The binder covers a patch of short strands and flanking loops where hydrophobic side chains lie among arginines and lysines. This surface belongs to a Chloroflexota bacterium protein, the cytotoxic translational repressor of a toxin-antitoxin stability system.

Target sequence: MPSTLQKKDQLRVSTNIEGTPVCIARDAKPERIIRIYQQWHGPTEAHCDSGRTYYKIRTSKGIVCDIYREDMSQTWHIGQIYS

Starting antibody Fv: VH: EVQLVESGAEVKKPGSSVKVSCMASGGTFSNYYFSWVRQAPGQGLEWMGGIIPINGITNYAQKFQGRVTITADASTSTVYMELSSLRSEDTAVYYCARENYDEDDPAGLFAMDVWGQGTTVTVSS VL: QSALTQPASLSGSPGQSITISCSGSSSDILLLAFVSWYQQHPGKAPKLIIYDVSKRPSGVSDRLSGSKSGTTASLTISGLQAEDEADYYCSSYDQNARAVFGGGTKLTVL

This is the structural model for those sequences.
Amino acid sequence: MPSTLQKKDQLRVSTNIEGTPVCIARDAKPERIIRIYQQWHGPTEAHCDSGRTYYKIRTSKGIVCDIYREDMSQTWHIGQIYS
Amino acid sequence: EVQLVESGAEVKKPGSSVKVSCMASGGTFSNYYFSWVRQAPGQGLEWMGGIIPINGITNYAQKFQGRVTITADASTSTVYMELSSLRSEDTAVYYCARENYDEDDPAGLFAMDVWGQGTTVTVSS
Amino acid sequence: QSALTQPASLSGSPGQSITISCSGSSSDILLLAFVSWYQQHPGKAPKLIIYDVSKRPSGVSDRLSGSKSGTTASLTISGLQAEDEADYYCSSYDQNARAVFGGGTKLTVL
């Protein structure tokens, strides 16, 4: 049987040389990150100890959400969406 | 209507620095992406870097990393580009440009729709 | 050299159509979905004429149209007029959200 491809929660994120996220994309439609409200390091779960770096952002499309990078895999994901 | 007005022409010696300003008038400033693009005599357009003024997030072309610093001052609606360690090859017209921010047409965000008049910087001994 | 390749020059006669190509050459083309075109007359700042591959800003003639196929974007100018004589640049963004310009095309109307 063919394997079901994972739906991807992964997010493509462009960073500047300092590692600050500057752009996100799903599919072929990037959006600029116009504001970073907070940055923090997780995990925030009591039993989880995987390293994550979180950013609460606003995009050029007006979306406010969390994004985070899994420190081991260096993959990015969308977390909580606020608006 | 938004206008971008750049500072006047500069004549500089090799090894010095130049700081060009770009003042936005007639519109909002803080959420827009601003770019610096230069053009040497008889040459094409070359992107140097950009900034989003509200939080100071910058991105630079690799060629200019370490020599260019882009800053913004929201109180004066002004973006700055400083280029250090000038060489004769840095002689060019330096443009500032702004991306359009339009929630009704977000695809315009990756296009420079408003341009300054250009600032000529001449580097000579 | 730019990651976006344009012919250095093209010419056409009044009333004819011409097409200026803009070809990406690498994986940097992931952002080519956002192609823009700029027109620059001598001594003037560039002017945005096409964005998002095929959209025209307000005030830009419908004689100008944009398209993309694979890794090549195209600007077509129909009904050539003397004022179309200018330099034309394509632009896109690479995978690090850095802008890239093509080398430019000098268009002559004969």

H: and L: mark the binder's heavy and light chains, and unprefixed residues belong to the target. Numbering runs sequentially along each chain. Every structure and change in binding here is computed rather than measured.

In the starting design, H:Tyr33 rests against Arg32, while H:Glu103 has no steady partner. Is H:Tyr33His/H:Glu103Gly better or worse at binding? Worse, the prediction says. No reliable pose emerges, so contacts cannot show which substitution is responsible.

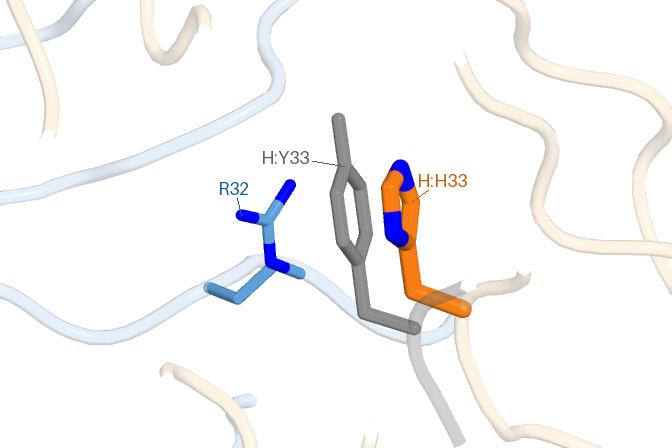
H:Tyr33His beside Arg32, with the old side chain gray, the new one orange and the target blue. Here and below, any dashes link polar atoms that lie close in one sampled model; a bond that most other predictions lack is treated as absent in the text.

H:Ile57 lies against Val22 and Ile36, and the backbone of L:Gln95 hydrogen-bonds to Ser14. Does H:Ile57Phe/L:Gln95Trp bind more tightly or more loosely than the start? More loosely, as modelled. Its placement is uncertain, though either larger side chain could be hard to accommodate.

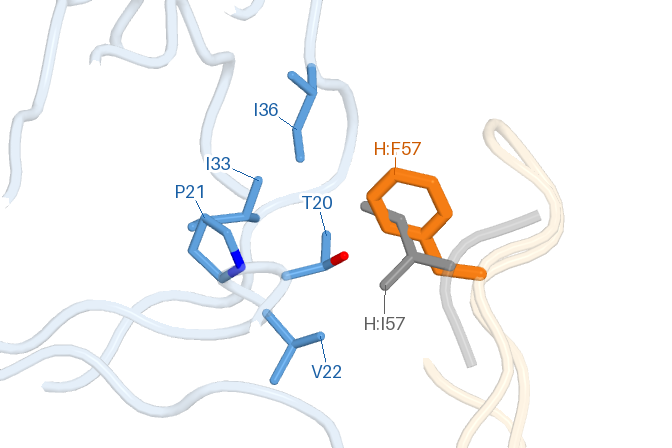
H:Ile57Phe with Thr20, Val22, Ile33 and Ile36.

H:Ile52 touches Arg32 and Ile34, and H:Glu99 forms a salt bridge with Arg32. Any benefit from H:Ile52Leu/H:Glu99Gly? None: it is a large predicted liability. The new contacts are unresolved, but glycine cannot pair with arginine's charge, which probably contributes.

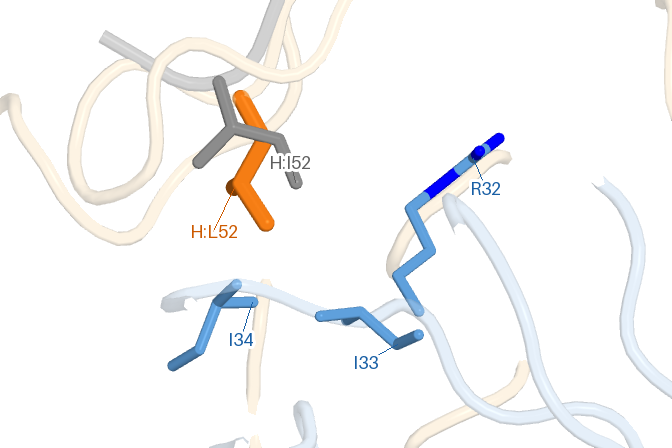
H:Ile52Leu overlaid on the earlier pose, near Arg32, Ile33 and Ile34.

In CDR-L3, L:Tyr93 hydrogen-bonds to Arg32 and L:Asn96 grazes Ser14 and Val22. What does L:Tyr93Trp/L:Asn96Leu do to affinity? It reduces predicted affinity. Tryptophan might crowd the arginine, though there is no dependable pose to confirm this.

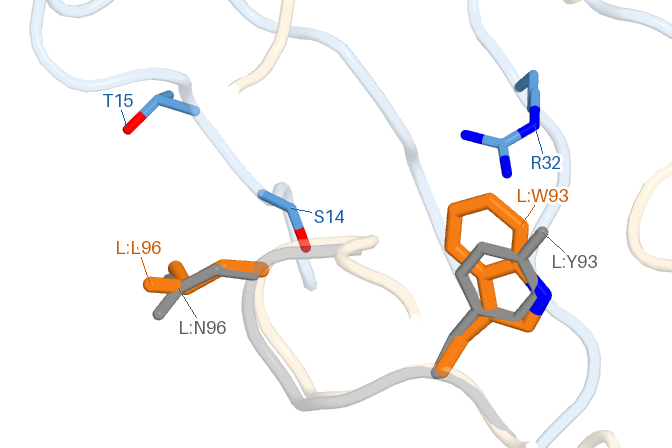
L:Tyr93Trp/L:Asn96Leu overlaid on the earlier pose, with Ser14, Thr15 and Arg32.

L:Ala97 sits against Cys23, and H:Ile52 against Arg32 and Ile34. Does H:Ile52Leu/L:Ala97Gly fare better or worse than the start? Its computed binding is far worse, with no settled pose. Both pairs containing H:Leu52 fall sharply, suggesting that isoleucine's branching matters, although neither isolates it.

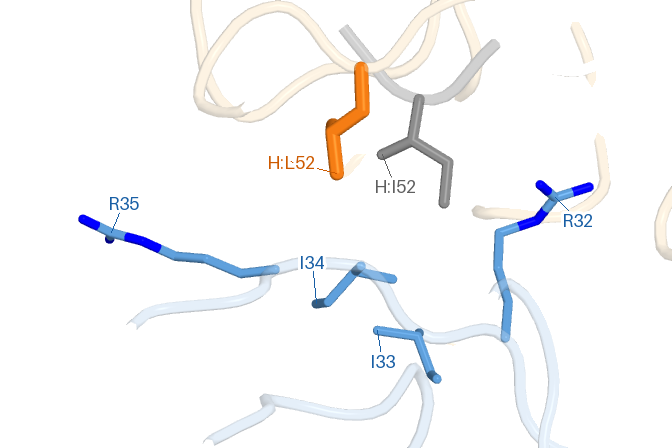
H:Ile52Leu beside the strand from Arg32 to Arg35.

H:Asn55 hydrogen-bonds to the Ile34 backbone, while H:Phe110 covers Cys23, Pro30, Glu31 and Arg32. Does H:Asn55Ser/H:Phe110Tyr tighten or loosen binding? It tightens predicted binding and becomes the best design so far.

H:Ser55 keeps the backbone bond and, along with H:Ile54, now touches Arg35. H:Tyr110 leans on Arg32, and the salt bridge from L:Asp52 to Lys29 disappears. The shorter serine may let CDR-H2 settle closer to the strand, but the two effects cannot be separated.

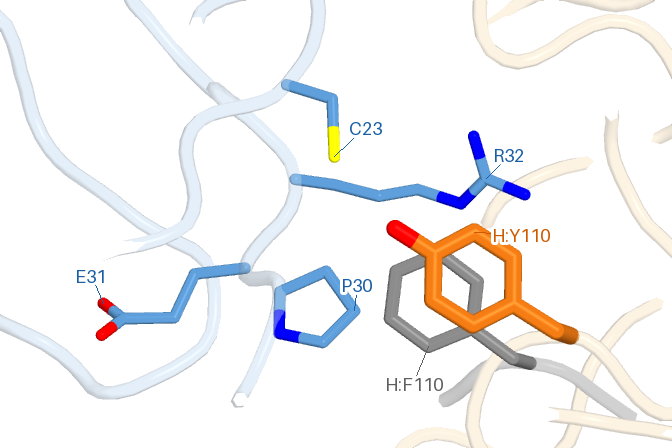
H:Phe110Tyr with Cys23, Pro30, Glu31 and Arg32.

H:Ser55 now meets Ile34 and Arg35, near H:Ile52 on Arg32 and Ile34. Is anything gained from H:Ile52Phe/H:Ser55Tyr? No, the model expects a heavy loss. No convincing pose results, perhaps because two aromatic rings overfill the space along the strand.

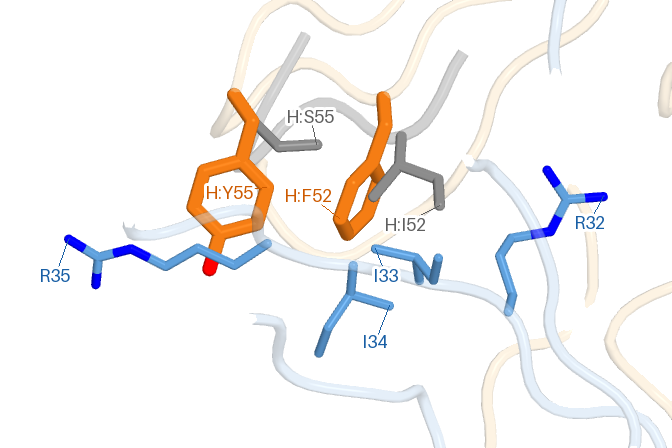
H:Ile52Phe/H:Ser55Tyr beside Arg32, Ile33, Ile34 and Arg35.

In the best design so far, H:Leu109 contacts Arg32 and L:Leu30 contacts Pro30. How does H:Leu109Asp/L:Leu30Phe affect affinity? It raises computed affinity, and both substitutions are carried forward.

H:Asp109 hydrogen-bonds to Ser60, and L:Phe30 reaches Arg12 and Ala25. Elsewhere, H:Ile52 leaves Arg32 and H:Ser55 leaves Arg35. An acid plausibly suits this basic neighborhood, while the ring may cover extra surface; either could explain the gain.

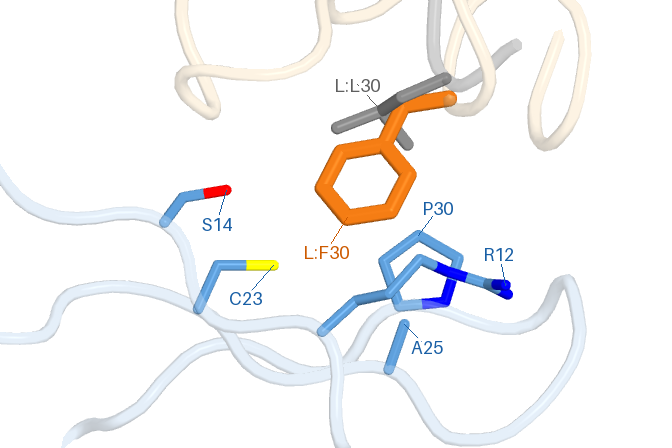
L:Leu30Phe with Arg12, Ala25 and Pro30.

H:Glu99 pairs with Arg32, and H:Asp109 bonds to Ser60. Is H:Glu99Pro/H:Asp109Tyr better or worse than the best design so far? Far worse by prediction, and it cannot be placed reliably. Removing two acids facing a basic surface is a likely cost, and proline may also distort CDR-H3.

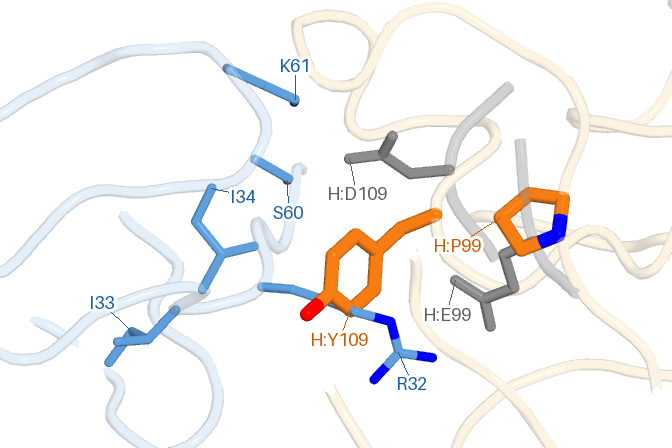
H:Glu99Pro/H:Asp109Tyr overlaid on the earlier pose, near Arg32, Ser60 and Lys61.

L:Tyr93 both touches and hydrogen-bonds to Arg32, while L:Gln95 bonds to Ser14 through its backbone. Does L:Tyr93Phe/L:Gln95Leu hold the target more tightly or more loosely? Neither: predicted binding is about the same, and the pair is not kept. L:Phe93 still lies against Arg32 and L:Leu95 retains the backbone bond, suggesting that the hydroxyl and the glutamine side chain are dispensable.

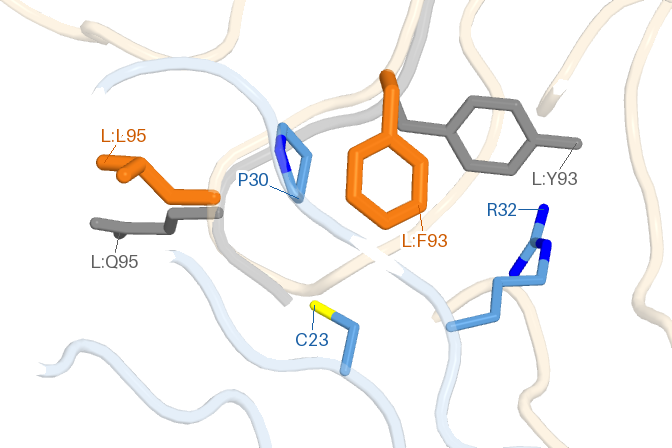
L:Tyr93Phe/L:Gln95Leu with Cys23, Pro30 and Arg32.

H:Pro106 touches Lys61, and by this step H:Tyr110 contacts Pro30 and Arg32, hydrogen-bonding to the latter's backbone. Any benefit from H:Pro106Tyr/H:Tyr110Phe? Yes, a predicted one, making this the best design so far.

H:Tyr106 spans Lys29 and Lys61, while the restored H:Phe110 trades the hydrogen bond for contact with Cys23. A ring along the lysines' carbon chains may help, as may a less polar group beside cysteine. The reversal also cautions against crediting H:Tyr110 for the earlier gain.

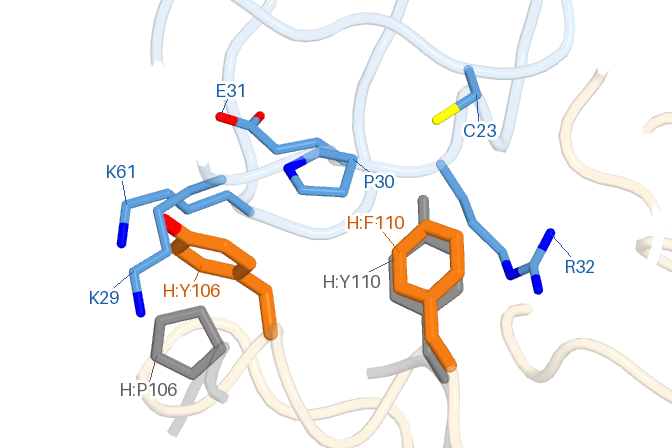
H:Pro106Tyr/H:Tyr110Phe with Cys23, Lys29, Pro30, Arg32 and Lys61.

H:Ile57 still rests on Val22 and Ile36, and H:Asp109 bonds to Ser60. What does H:Ile57Lys/H:Asp109Gln do to affinity? It sharply reduces modelled affinity and leaves the pose in doubt. Lysine probably suits the hydrophobic patch poorly, and both substitutions shift the charge in the positive direction beside a basic surface.

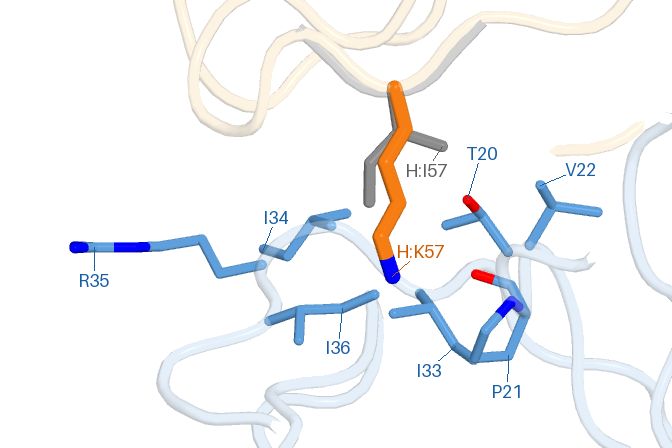
H:Ile57Lys overlaid on the earlier pose, near Val22, Arg35 and Ile36.

H:Glu103 now touches Lys61, and H:Phe110 covers Cys23, Pro30 and Arg32. How does H:Glu103Thr/H:Phe110Lys compare with the best design so far? It is predicted to bind far worse. H:Thr103 only brushes Ser60, Lys61 and Gly62, and H:Lys110 finds no lasting contact. Lost aromatic packing is a likely cause, possibly compounded by the change in charge.

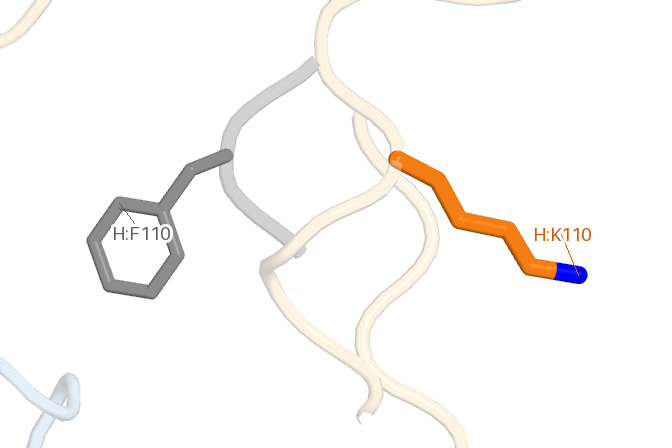
H:Phe110Lys, with the old binder overlaid on the new pose and no target residue near enough to draw.

H:Ile54 lies against Arg35, and H:Ile57 against Val22 and Ile36. Is binding tighter or looser with H:Ile54Tyr/H:Ile57Phe? Much looser, as computed. H:Tyr54 adds a hydrogen bond to Arg35, while H:Phe57 leaves Val22 and touches Thr20, Arg35 and Ile36. The added contacts do not explain the drop, but a poor fit at Val22 would agree with the earlier H:Phe57 variant.

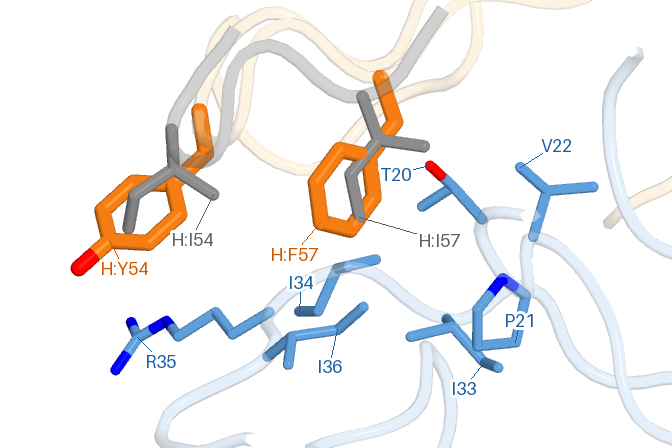
H:Ile54Tyr/H:Ile57Phe with Thr20, Val22, Arg35 and Ile36.

H:Glu99 holds its salt bridge to Arg32, whereas H:Asp105 has no regular partner. Does H:Glu99Gly/H:Asp105Asn bring any benefit? None; it carries a predicted cost. Neither new residue makes steady contact, so the missing salt bridge is the likelier cause, though a second negative charge goes too.

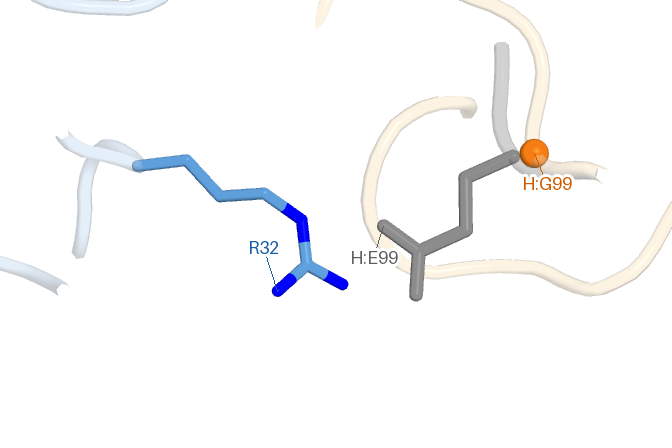
H:Glu99Gly with Arg32.

The best design overall carries H:Asn55Ser/H:Pro106Tyr/H:Leu109Asp/L:Leu30Phe. It is predicted to bind far better than the start, and its interface is modelled with confidence.

Final sequence: VH: EVQLVESGAEVKKPGSSVKVSCMASGGTFSNYYFSWVRQAPGQGLEWMGGIIPISGITNYAQKFQGRVTITADASTSTVYMELSSLRSEDTAVYYCARENYDEDDYAGDFAMDVWGQGTTVTVSS VL: QSALTQPASLSGSPGQSITISCSGSSSDIFLLAFVSWYQQHPGKAPKLIIYDVSKRPSGVSDRLSGSKSGTTASLTISGLQAEDEADYYCSSYDQNARAVFGGGTKLTVL

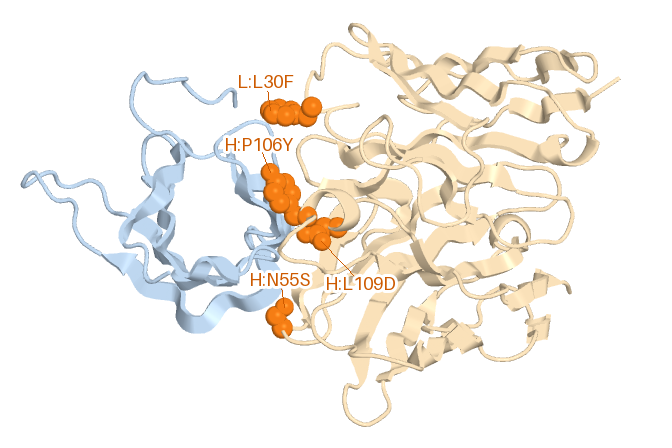
The final complex, with the target pale blue, the binder pale orange and the side chains that differ from the start as orange spheres.

Against this target, the predictions favor surrounding Arg32 with an acid, H:Glu99, and the rings of H:Tyr33, H:Phe110 and L:Tyr93, the last apparently replaceable by phenylalanine. Along the strand, they favor branched hydrophobic side chains: H:Ile52 on Ile34, H:Ile54 on Arg35 and H:Ile57 on Val22 and Ile36, with small, polar H:Ser55 bonding to the backbone. At the loops, the preferred design places H:Asp109 by Ser60 and H:Tyr106 against Lys29 and Lys61.

The predictions disfavor bulky rings in CDR-H2, lysine in place of H:Ile57 or H:Phe110, and any tested replacement of H:Ile52 or H:Glu99. Because every step changes two residues, these preferences remain inferences, firmest where different pairs agree.